Student: A leucine on one of the target's helices sits at the heart of this site, with acidic and basic side chains nearby. The target is a Fur family peroxide stress response transcriptional regulator from Anaeroplasma, and the binder is a 63-residue minibinder.

Target: MQRRNTLQRLRVKEAIDVLGHPTSDELILYMNKTHPDVSLATIYRNLSILLEDGAVIKLKLGNSNIYEAVKEKHYHFVCRECKNIIDIPLDKMNEIMIPKEIMDNQIVDHDFVFFGYCKNCKKNIIWKEDEKNEEVCM

Starting design: SAAFFAALFARLSRRERRRMARTVRILKRRLERGQLKDPEEKAFVEEVVREFEEYLRLEEAAQ

Predicted complex (target, then binder):
Amino acid sequence: MQRRNTLQRLRVKEAIDVLGHPTSDELILYMNKTHPDVSLATIYRNLSILLEDGAVIKLKLGNSNIYEAVKEKHYHFVCRECKNIIDIPLDKMNEIMIPKEIMDNQIVDHDFVFFGYCKNCKKNIIWKEDEKNEEVCM
Amino acid sequence: SAAFFAALFARLSRRERRRMARTVRILKRRLERGQLKDPEEKAFVEEVVREFEEYLRLEEAAQ
């Protein structure tokens, strides 16, 4: 019984590692494709255990709740076009200054979420603008 | 196959089916934009997108 529960927990964790930043629906879809004998209740139960154990965290990025394997502190970028989520290592953000206090409140932690267009979608937006300019000229 | 989504959607409420369909469309967009770098994730997405589109075609034909 405990060995079976441990296996399903490892499989849910593996799914999160493969998907990177899955929503619950993406996780369910992946788990039903890769392990069709796993019930929805089993997926959610093991996800809850992973959250309680601190192996996975739940984040709200924009209007989406996603899951992520716990790792070194980092920030996130969300593409508004394709909804892809990119991890931003702290060393890419050396220029950000975080105060120790603000309005007489002690700051002990922080997070950043950036929104924009990823490199691939930025290229697609440029193509769409080129098409629009071509139509206007014609 | 289309059977996967027929079986999955039979277990979901109407709201859950709409949410899952939206999820598949987002995954399709990521695939089209070259966002899926992990080969295992890419193969998964290719398979579910193909099966979902087949499911939709069969549902439309049954009208």
């Amino acid at each position: 019984m405990q060995r079976r529960n441990t296996l399903q927990r490892l499989r849910v964790k593996e799914a999160i590692d493969v998907l990177g930043h899955p929503t619950s629906d993406e996780l369910i879809l992946y788990m039903n494709k890769t392990h069709p004998d796993v019930s929805l209740a089993t997926i959610y139960r093991n996800l809850s255990i992973l959250l309680e154990d601190g192996a996975v965290i739940k984040l709200k990025l924009g209007n989406s709740n996603i899951y992520e394997a716990v790792k070194e502190k980092h920030y996130h970028f969300v593409c508004r076009e394709c909804k892809n989520i990119i991890d931003i290592p702290l060393d890419k953000m050396n220029e950000i200054m975080i105060p120790k206090e603000i309005m007489d409140n002690q700051i002990v932690d922080h997070d950043f979420v950036f929104f924009g267009y990823c490199k691939n979608c930025k290229k697609n937006i440029i193509w769409k603008e080129d098409e629009k300019n071509e139509e206007v000229c014609m | 196959s289309a059977a996967f989504f027929a079986a999955l959607f039979a277990r979901l409420s109407r709201r859950e089916r709409r949410r899952m369909a939206r999820t598949v469309r987002i995954l399709k967009r990521r695939l089209e934009r070259g966002q899926l770098k992990d080969p295992e994730e890419k193969a998964f997405v290719e398979e579910v997108v193909r099966e979902f589109e087949e499911y939709l075609r069969l549902e439309e034909a049954a009208q």

How do they meet?

Tutor: Every structure and binding effect here is computed rather than measured. That leucine is target Leu29, covered by binder Phe4, Phe5, Met20, Phe44 and Val48. The binder's second helix pairs arginines with target Asp25, Glu26 and Glu81, while its third pairs glutamates with target Lys33.

Student: With that as the working design, the binder edits I26V/E51G would impair recognition of the target. True?

Tutor: True, predicted recognition is far worse. Binder Ile26 only grazes target Cys82, whereas binder Glu51 forms a salt bridge with target Lys33. The candidate has no reliable pose. Losing that bridge and putting glycine in a helix may both hurt, but neither edit is isolated.

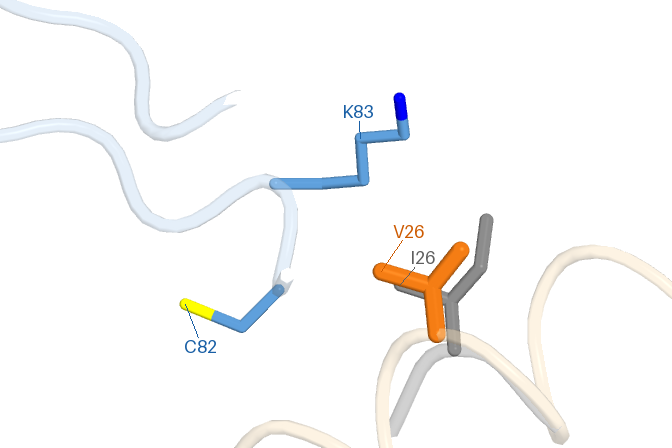
I26V is overlaid on the earlier pose near target Cys82 and Lys83, with the old side chain gray, the new orange and target residues blue. Only one of the repeated predictions is pictured each time, with dashes for its possible hydrogen bonds; the discussion ignores those that don't recur across predictions.

Student: Tell me what R30E/F44V does to predicted affinity.

Tutor: Lowers it sharply, leaving no dependable placement. Binder Arg30 pairs with target Glu26, which a glutamate would probably repel. Binder Phe44, on the third helix, spans target Leu19, Leu29, Tyr30 and Lys33, likely too much surface for valine.

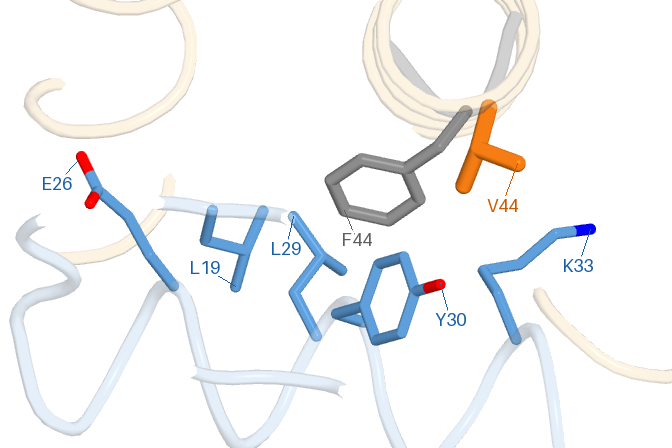
F44V is overlaid on the earlier pose among target Leu19, Leu29, Tyr30 and Lys33.

Student: Estimate whether M20Q/L27V improves, impairs or maintains binding.

Tutor: Likely impairs it greatly. On the binder's second helix, Met20 lies against target Asp25, Ile28 and Leu29, and binder Leu27 against target Glu26. Making one polar and the other shorter plausibly weakens that packing, though the new pose is uncertain.

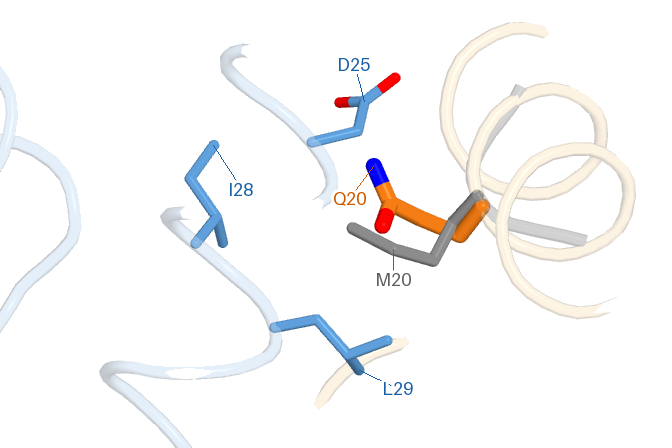
M20Q is overlaid on the earlier pose beside target Asp25, Ile28 and Leu29.

Student: R30K/K37N would impair recognition. True?

Tutor: Not true; recognition is predicted to improve, and this becomes the working design. Binder Lys30 keeps the salt bridge to target Glu26 but loses arginine's hydrogen bond to the backbone of target Lys83. Binder loop position 37 makes no lasting contact either way. These contacts don't explain the gain.

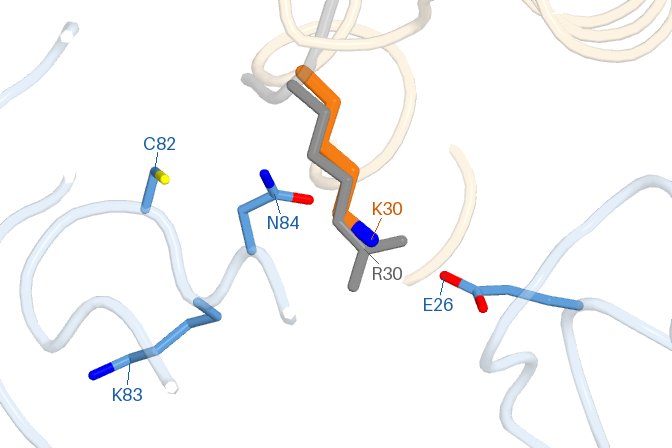
R30K is shown with target Glu26, Cys82, Lys83 and Asn84.

Student: What does F4I/E47D/E51G do to predicted affinity?

Tutor: Lowers it greatly. Phe4, on the binder's first helix, rests on target Leu29, Asn32 and Lys33, and binder Glu47 and Glu51 both pair with that lysine. No convincing pose emerges, perhaps because every edit disturbs the same patch.

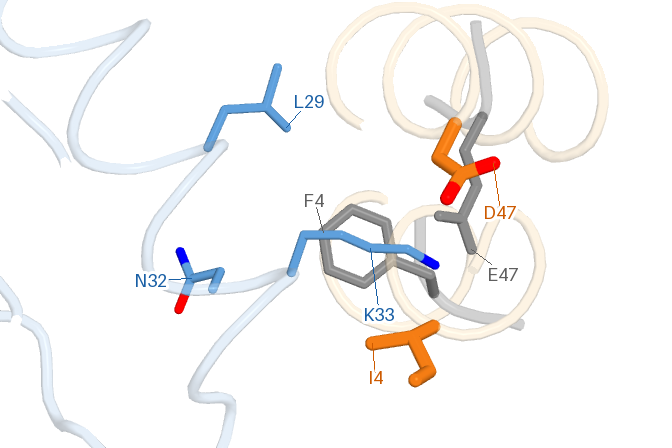
F4I and E47D are overlaid on the earlier pose near target Leu29, Asn32 and Lys33.

Student: Would L27F/E51L improve, impair or maintain binding?

Tutor: Likely impair it severely. Binder position 27 grows bulkier beside target Glu26, and binder Leu51 cannot form a salt bridge with target Lys33. Without a trustworthy pose, the cause stays open.

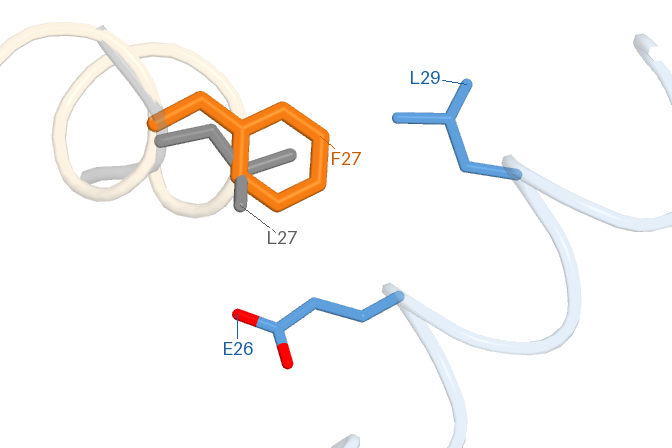
L27F is overlaid on the earlier pose beside target Glu26 and Leu29.

Student: F4I/Q35L/F44V would impair recognition. True?

Tutor: True, by a large predicted margin. The binder shifts: its Ile4 retains only target Leu29, its Leu35 loses glutamine's contacts with target Cys82 and Asn84, and its Val44 leaves phenylalanine's patch for target Thr34. Hydrogen bonds to target Asn32 and Asn120 also disappear. The rings may help hold the binder in register.

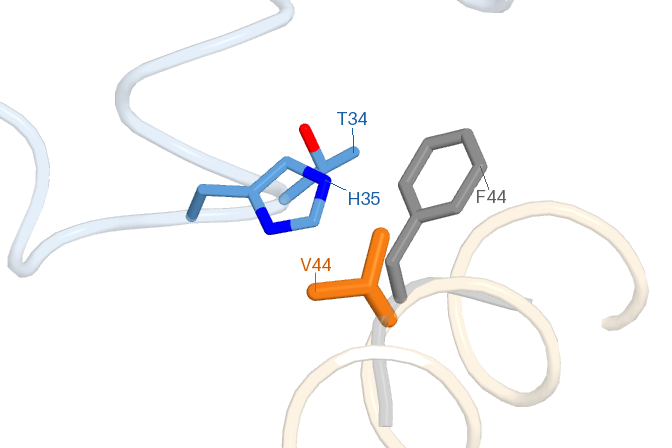
F44V is shown near target Thr34 and His35, with the old binder overlaid on the new pose.

Student: Tell me what S1Y/F4L/D38S does to modelled affinity.

Tutor: Lowers it. Binder Leu4 keeps target Asn32 and Lys33 but misses target Leu29, a plausible cost. Binder position 1 still has no stable contact, and position 38 still just brushes target Val18. Elsewhere, contacts are gained at target Asp25 and Ile28 and lost at target Glu26, Asn84 and Asn120.

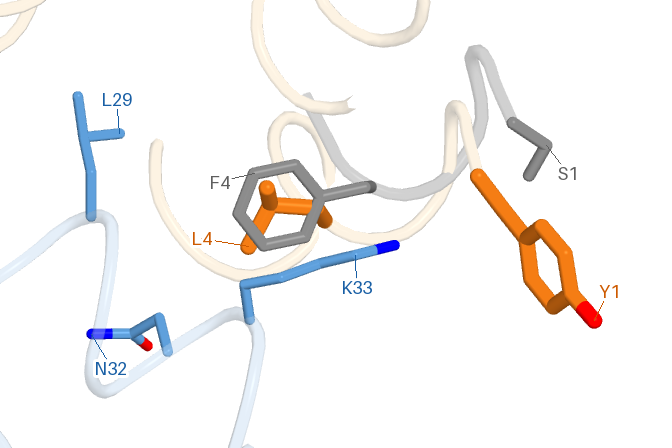
F4L and S1Y are shown with target Leu29, Asn32 and Lys33.

Student: Estimate whether M20I/E51D improves, impairs or maintains binding.

Tutor: Likely maintains it, so the working design stays. Binder Ile20 meets target Asp25 and Leu29 as methionine does, and binder Asp51 keeps the bridge to target Lys33. Preserving hydrophobicity and charge seems sufficient here.

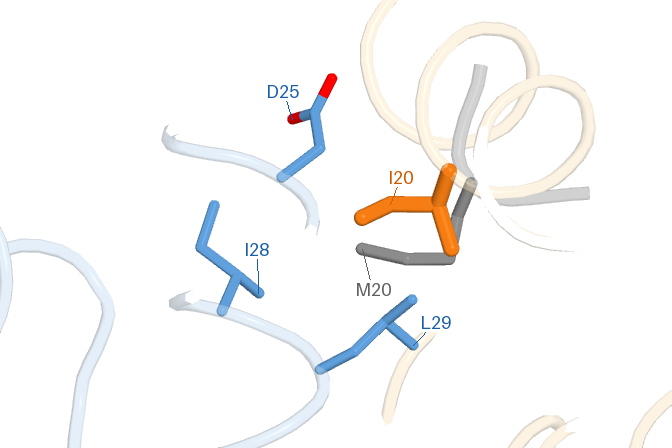
M20I is shown with target Asp25, Ile28 and Leu29.

Student: L12M/E47D would impair recognition. True?

Tutor: True, predicted recognition falls steeply, with no reliable pose. Binder Leu12, in a loop, has no steady partner, while binder Glu47 both lies along target Lys33 and pairs with its charge. Aspartate may be too short to do both, although L12M could contribute.

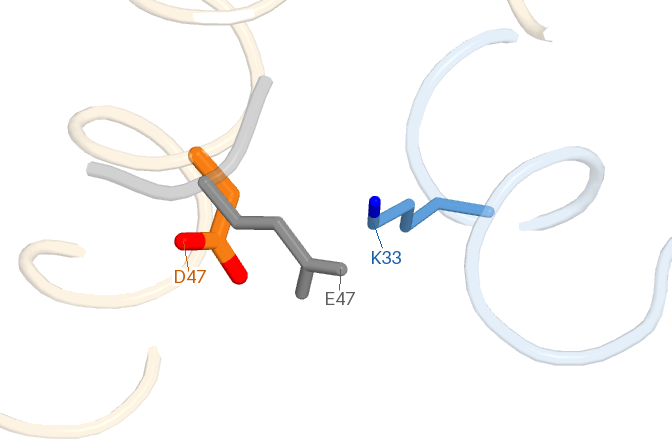
E47D is shown with target Lys33.

Student: What does K30M/E51D do to expected affinity?

Tutor: Lowers it greatly, and the placement becomes uncertain. Methionine cannot replace binder Lys30's salt bridge to target Glu26. Since E51D is tolerated alongside M20I, the lost positive charge is the likelier cause.

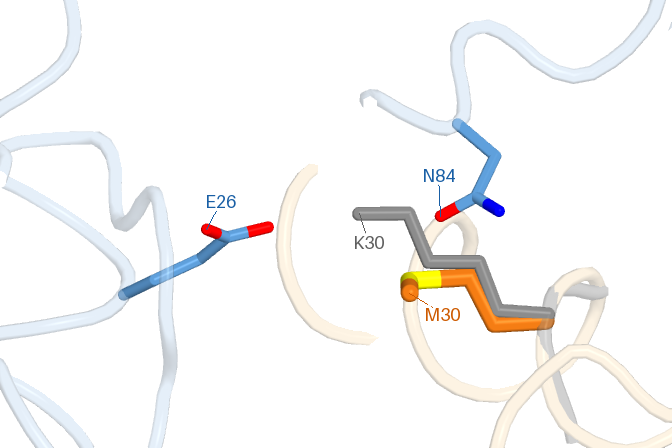
K30M is overlaid on the earlier pose near target Glu26 and Asn84.

Student: Does R33H/F44M/E47Q improve, impair or maintain binding?

Tutor: Likely impairs it greatly, and the pose moves. Binder Arg33 reaches target Glu81, Cys82, Asn120 and Cys121; histidine keeps only Cys82. Binder Met44 loses target Leu19 and Leu29, and binder Gln47 touches target Lys33 without a salt bridge. Any of these losses could matter.

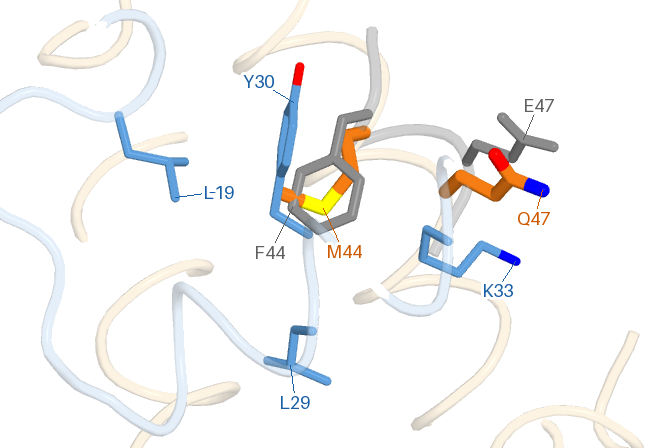
F44M and E47Q are shown with target Leu19, Leu29, Tyr30 and Lys33.

Student: F4Q/R33S would impair recognition. True?

Tutor: True, the prediction is far worse and offers no credible pose. The binder gives up a ring over target Leu29 and its charge pair with target Glu81, probably loosening both ends of the interface.

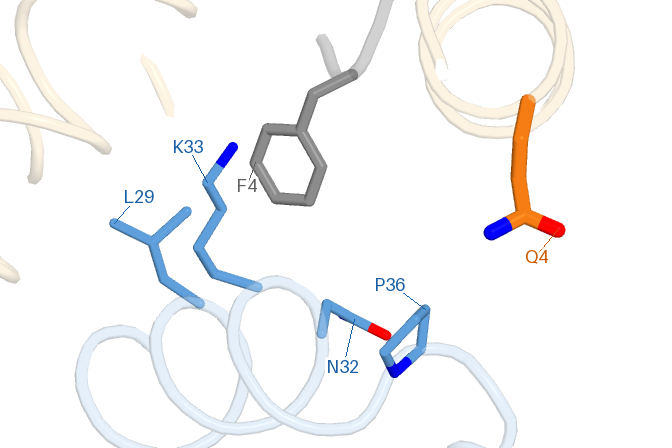
F4Q is overlaid on the earlier pose near target Leu29, Asn32 and Lys33.

Student: Tell me what L27F/E40R does to predicted affinity.

Tutor: Raises it, and both edits join the working design. Binder Phe27 keeps target Glu26 and adds target Leu19 and Leu29. Binder Arg40, on the third helix, stays against target Val18 but loses glutamate's hydrogen bond to target Tyr30. Wider hydrophobic coverage may outweigh this and other lost contacts, though arginine could help too. In hindsight, E51L looks the likelier problem in L27F/E51L.

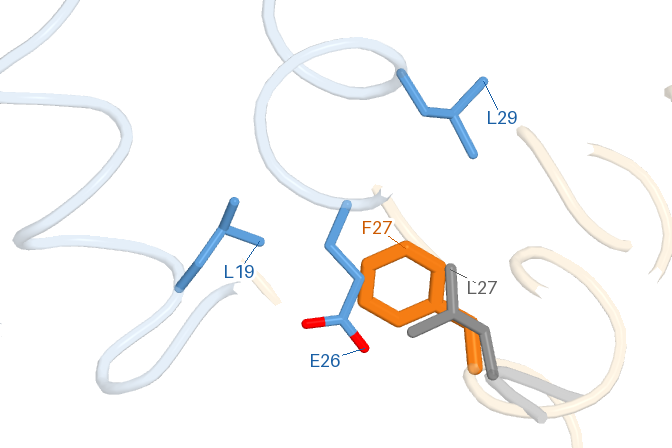
L27F is shown with target Leu19, Glu26 and Leu29.

Student: Estimate whether E41R/V48A/E51Q improves, impairs or maintains binding.

Tutor: Likely impairs it. Binder Arg41 adds hydrogen bonds to the backbone of target Val18 and Leu19. At target Lys33, however, binder Ala48 hardly reaches, binder Gln51 offers only a hydrogen bond, and binder Glu47 loses its salt bridge too. Those losses seem to outweigh the gains.

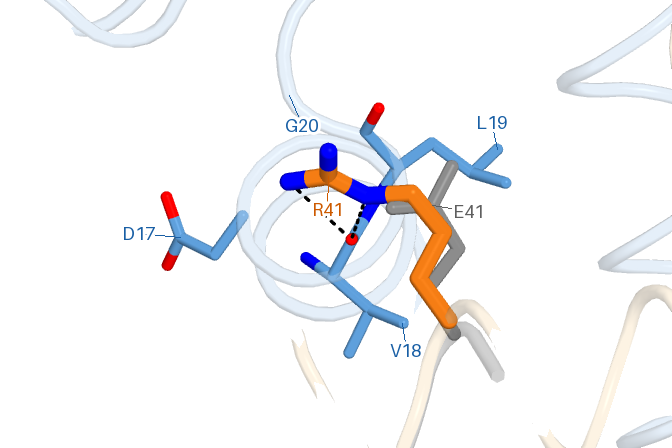
E41R is shown with target Asp17, Val18, Leu19 and Gly20.

Student: V24T/Q35V/V48I would impair recognition. True?

Tutor: Not true; predicted recognition improves, making this candidate the working design. In the binder's loop, Val35 touches target Cys82 and Asn120 as well as glutamine's partner, target Asn84. Binder Ile48 keeps target Lys33 and adds target Leu29, which binder position 24 only skims before and after. Fuller packing is a reasonable explanation, with no single edit credited.

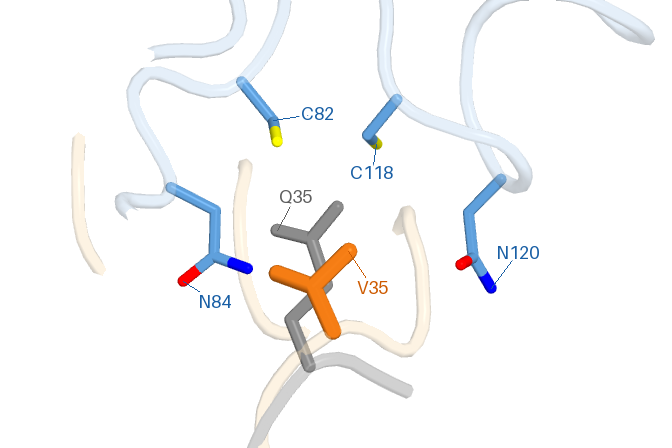
Q35V is shown with target Cys82, Asn84, Cys118 and Asn120.

Student: What does R19H/V35Y do to computed affinity?

Tutor: Lowers it. Binder Arg19, on the second helix, forms a salt bridge with target Asp25, which histidine scarcely reaches. Binder Tyr35 keeps target Cys82 and Asn84 but loses target Asn120, and packing thins elsewhere. Either edit could be responsible.

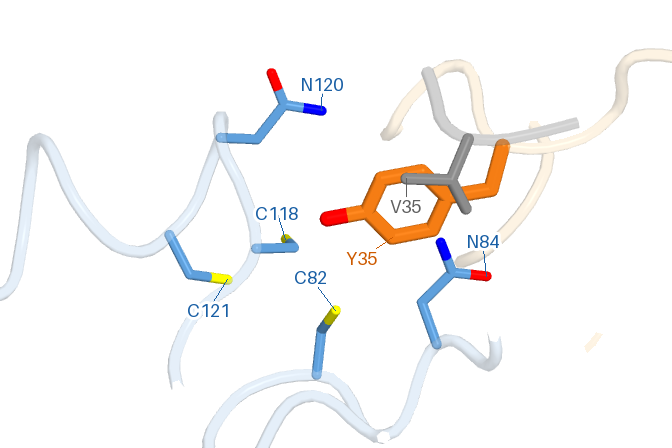
V35Y is shown with target Cys82, Asn84, Asn120 and Cys121.

Student: Which design comes out best overall?

Tutor: The one carrying V24T/L27F/R30K/Q35V/K37N/E40R/V48I, predicted to be far better than the start, with a confidently modelled interface.

Final design: SAAFFAALFARLSRRERRRMARTTRIFKRKLERGVLNDPREKAFVEEIVREFEEYLRLEEAAQ

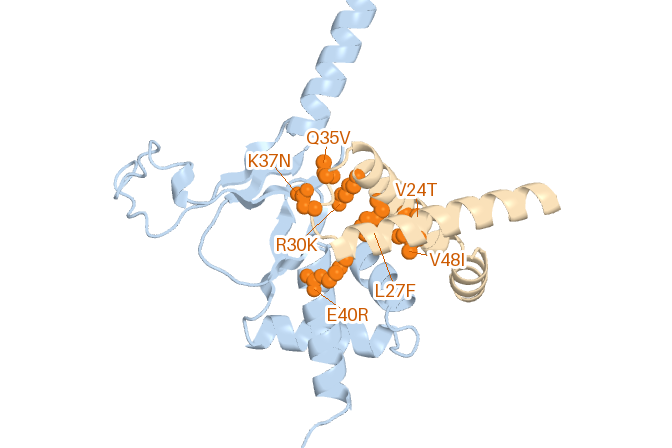
The whole final complex is shown with the target pale blue, the binder pale orange and side chains that differ from the start as orange spheres.

Student: So what does this target want from a binder?

Tutor: The predictions favor broad hydrophobic cover around target Leu29 and Leu19: phenylalanines at binder positions 4, 27 and 44, methionine or isoleucine at 20, and isoleucine at 48. A compact valine at binder 35 appears to suit the patch around target Cys82.

Around that core, they favor complementary charges: binder Arg19 for target Asp25, binder Lys30 for target Glu26, and binder Arg33 for target Glu81. Target Lys33 is best served by binder Glu47 plus an acid at 51.

Since the edits come in groups, these preferences are inferences. The predictions argue against replacing the rings with smaller or polar side chains, shortening binder Glu47, and neutralizing or reversing the charges that form salt bridges.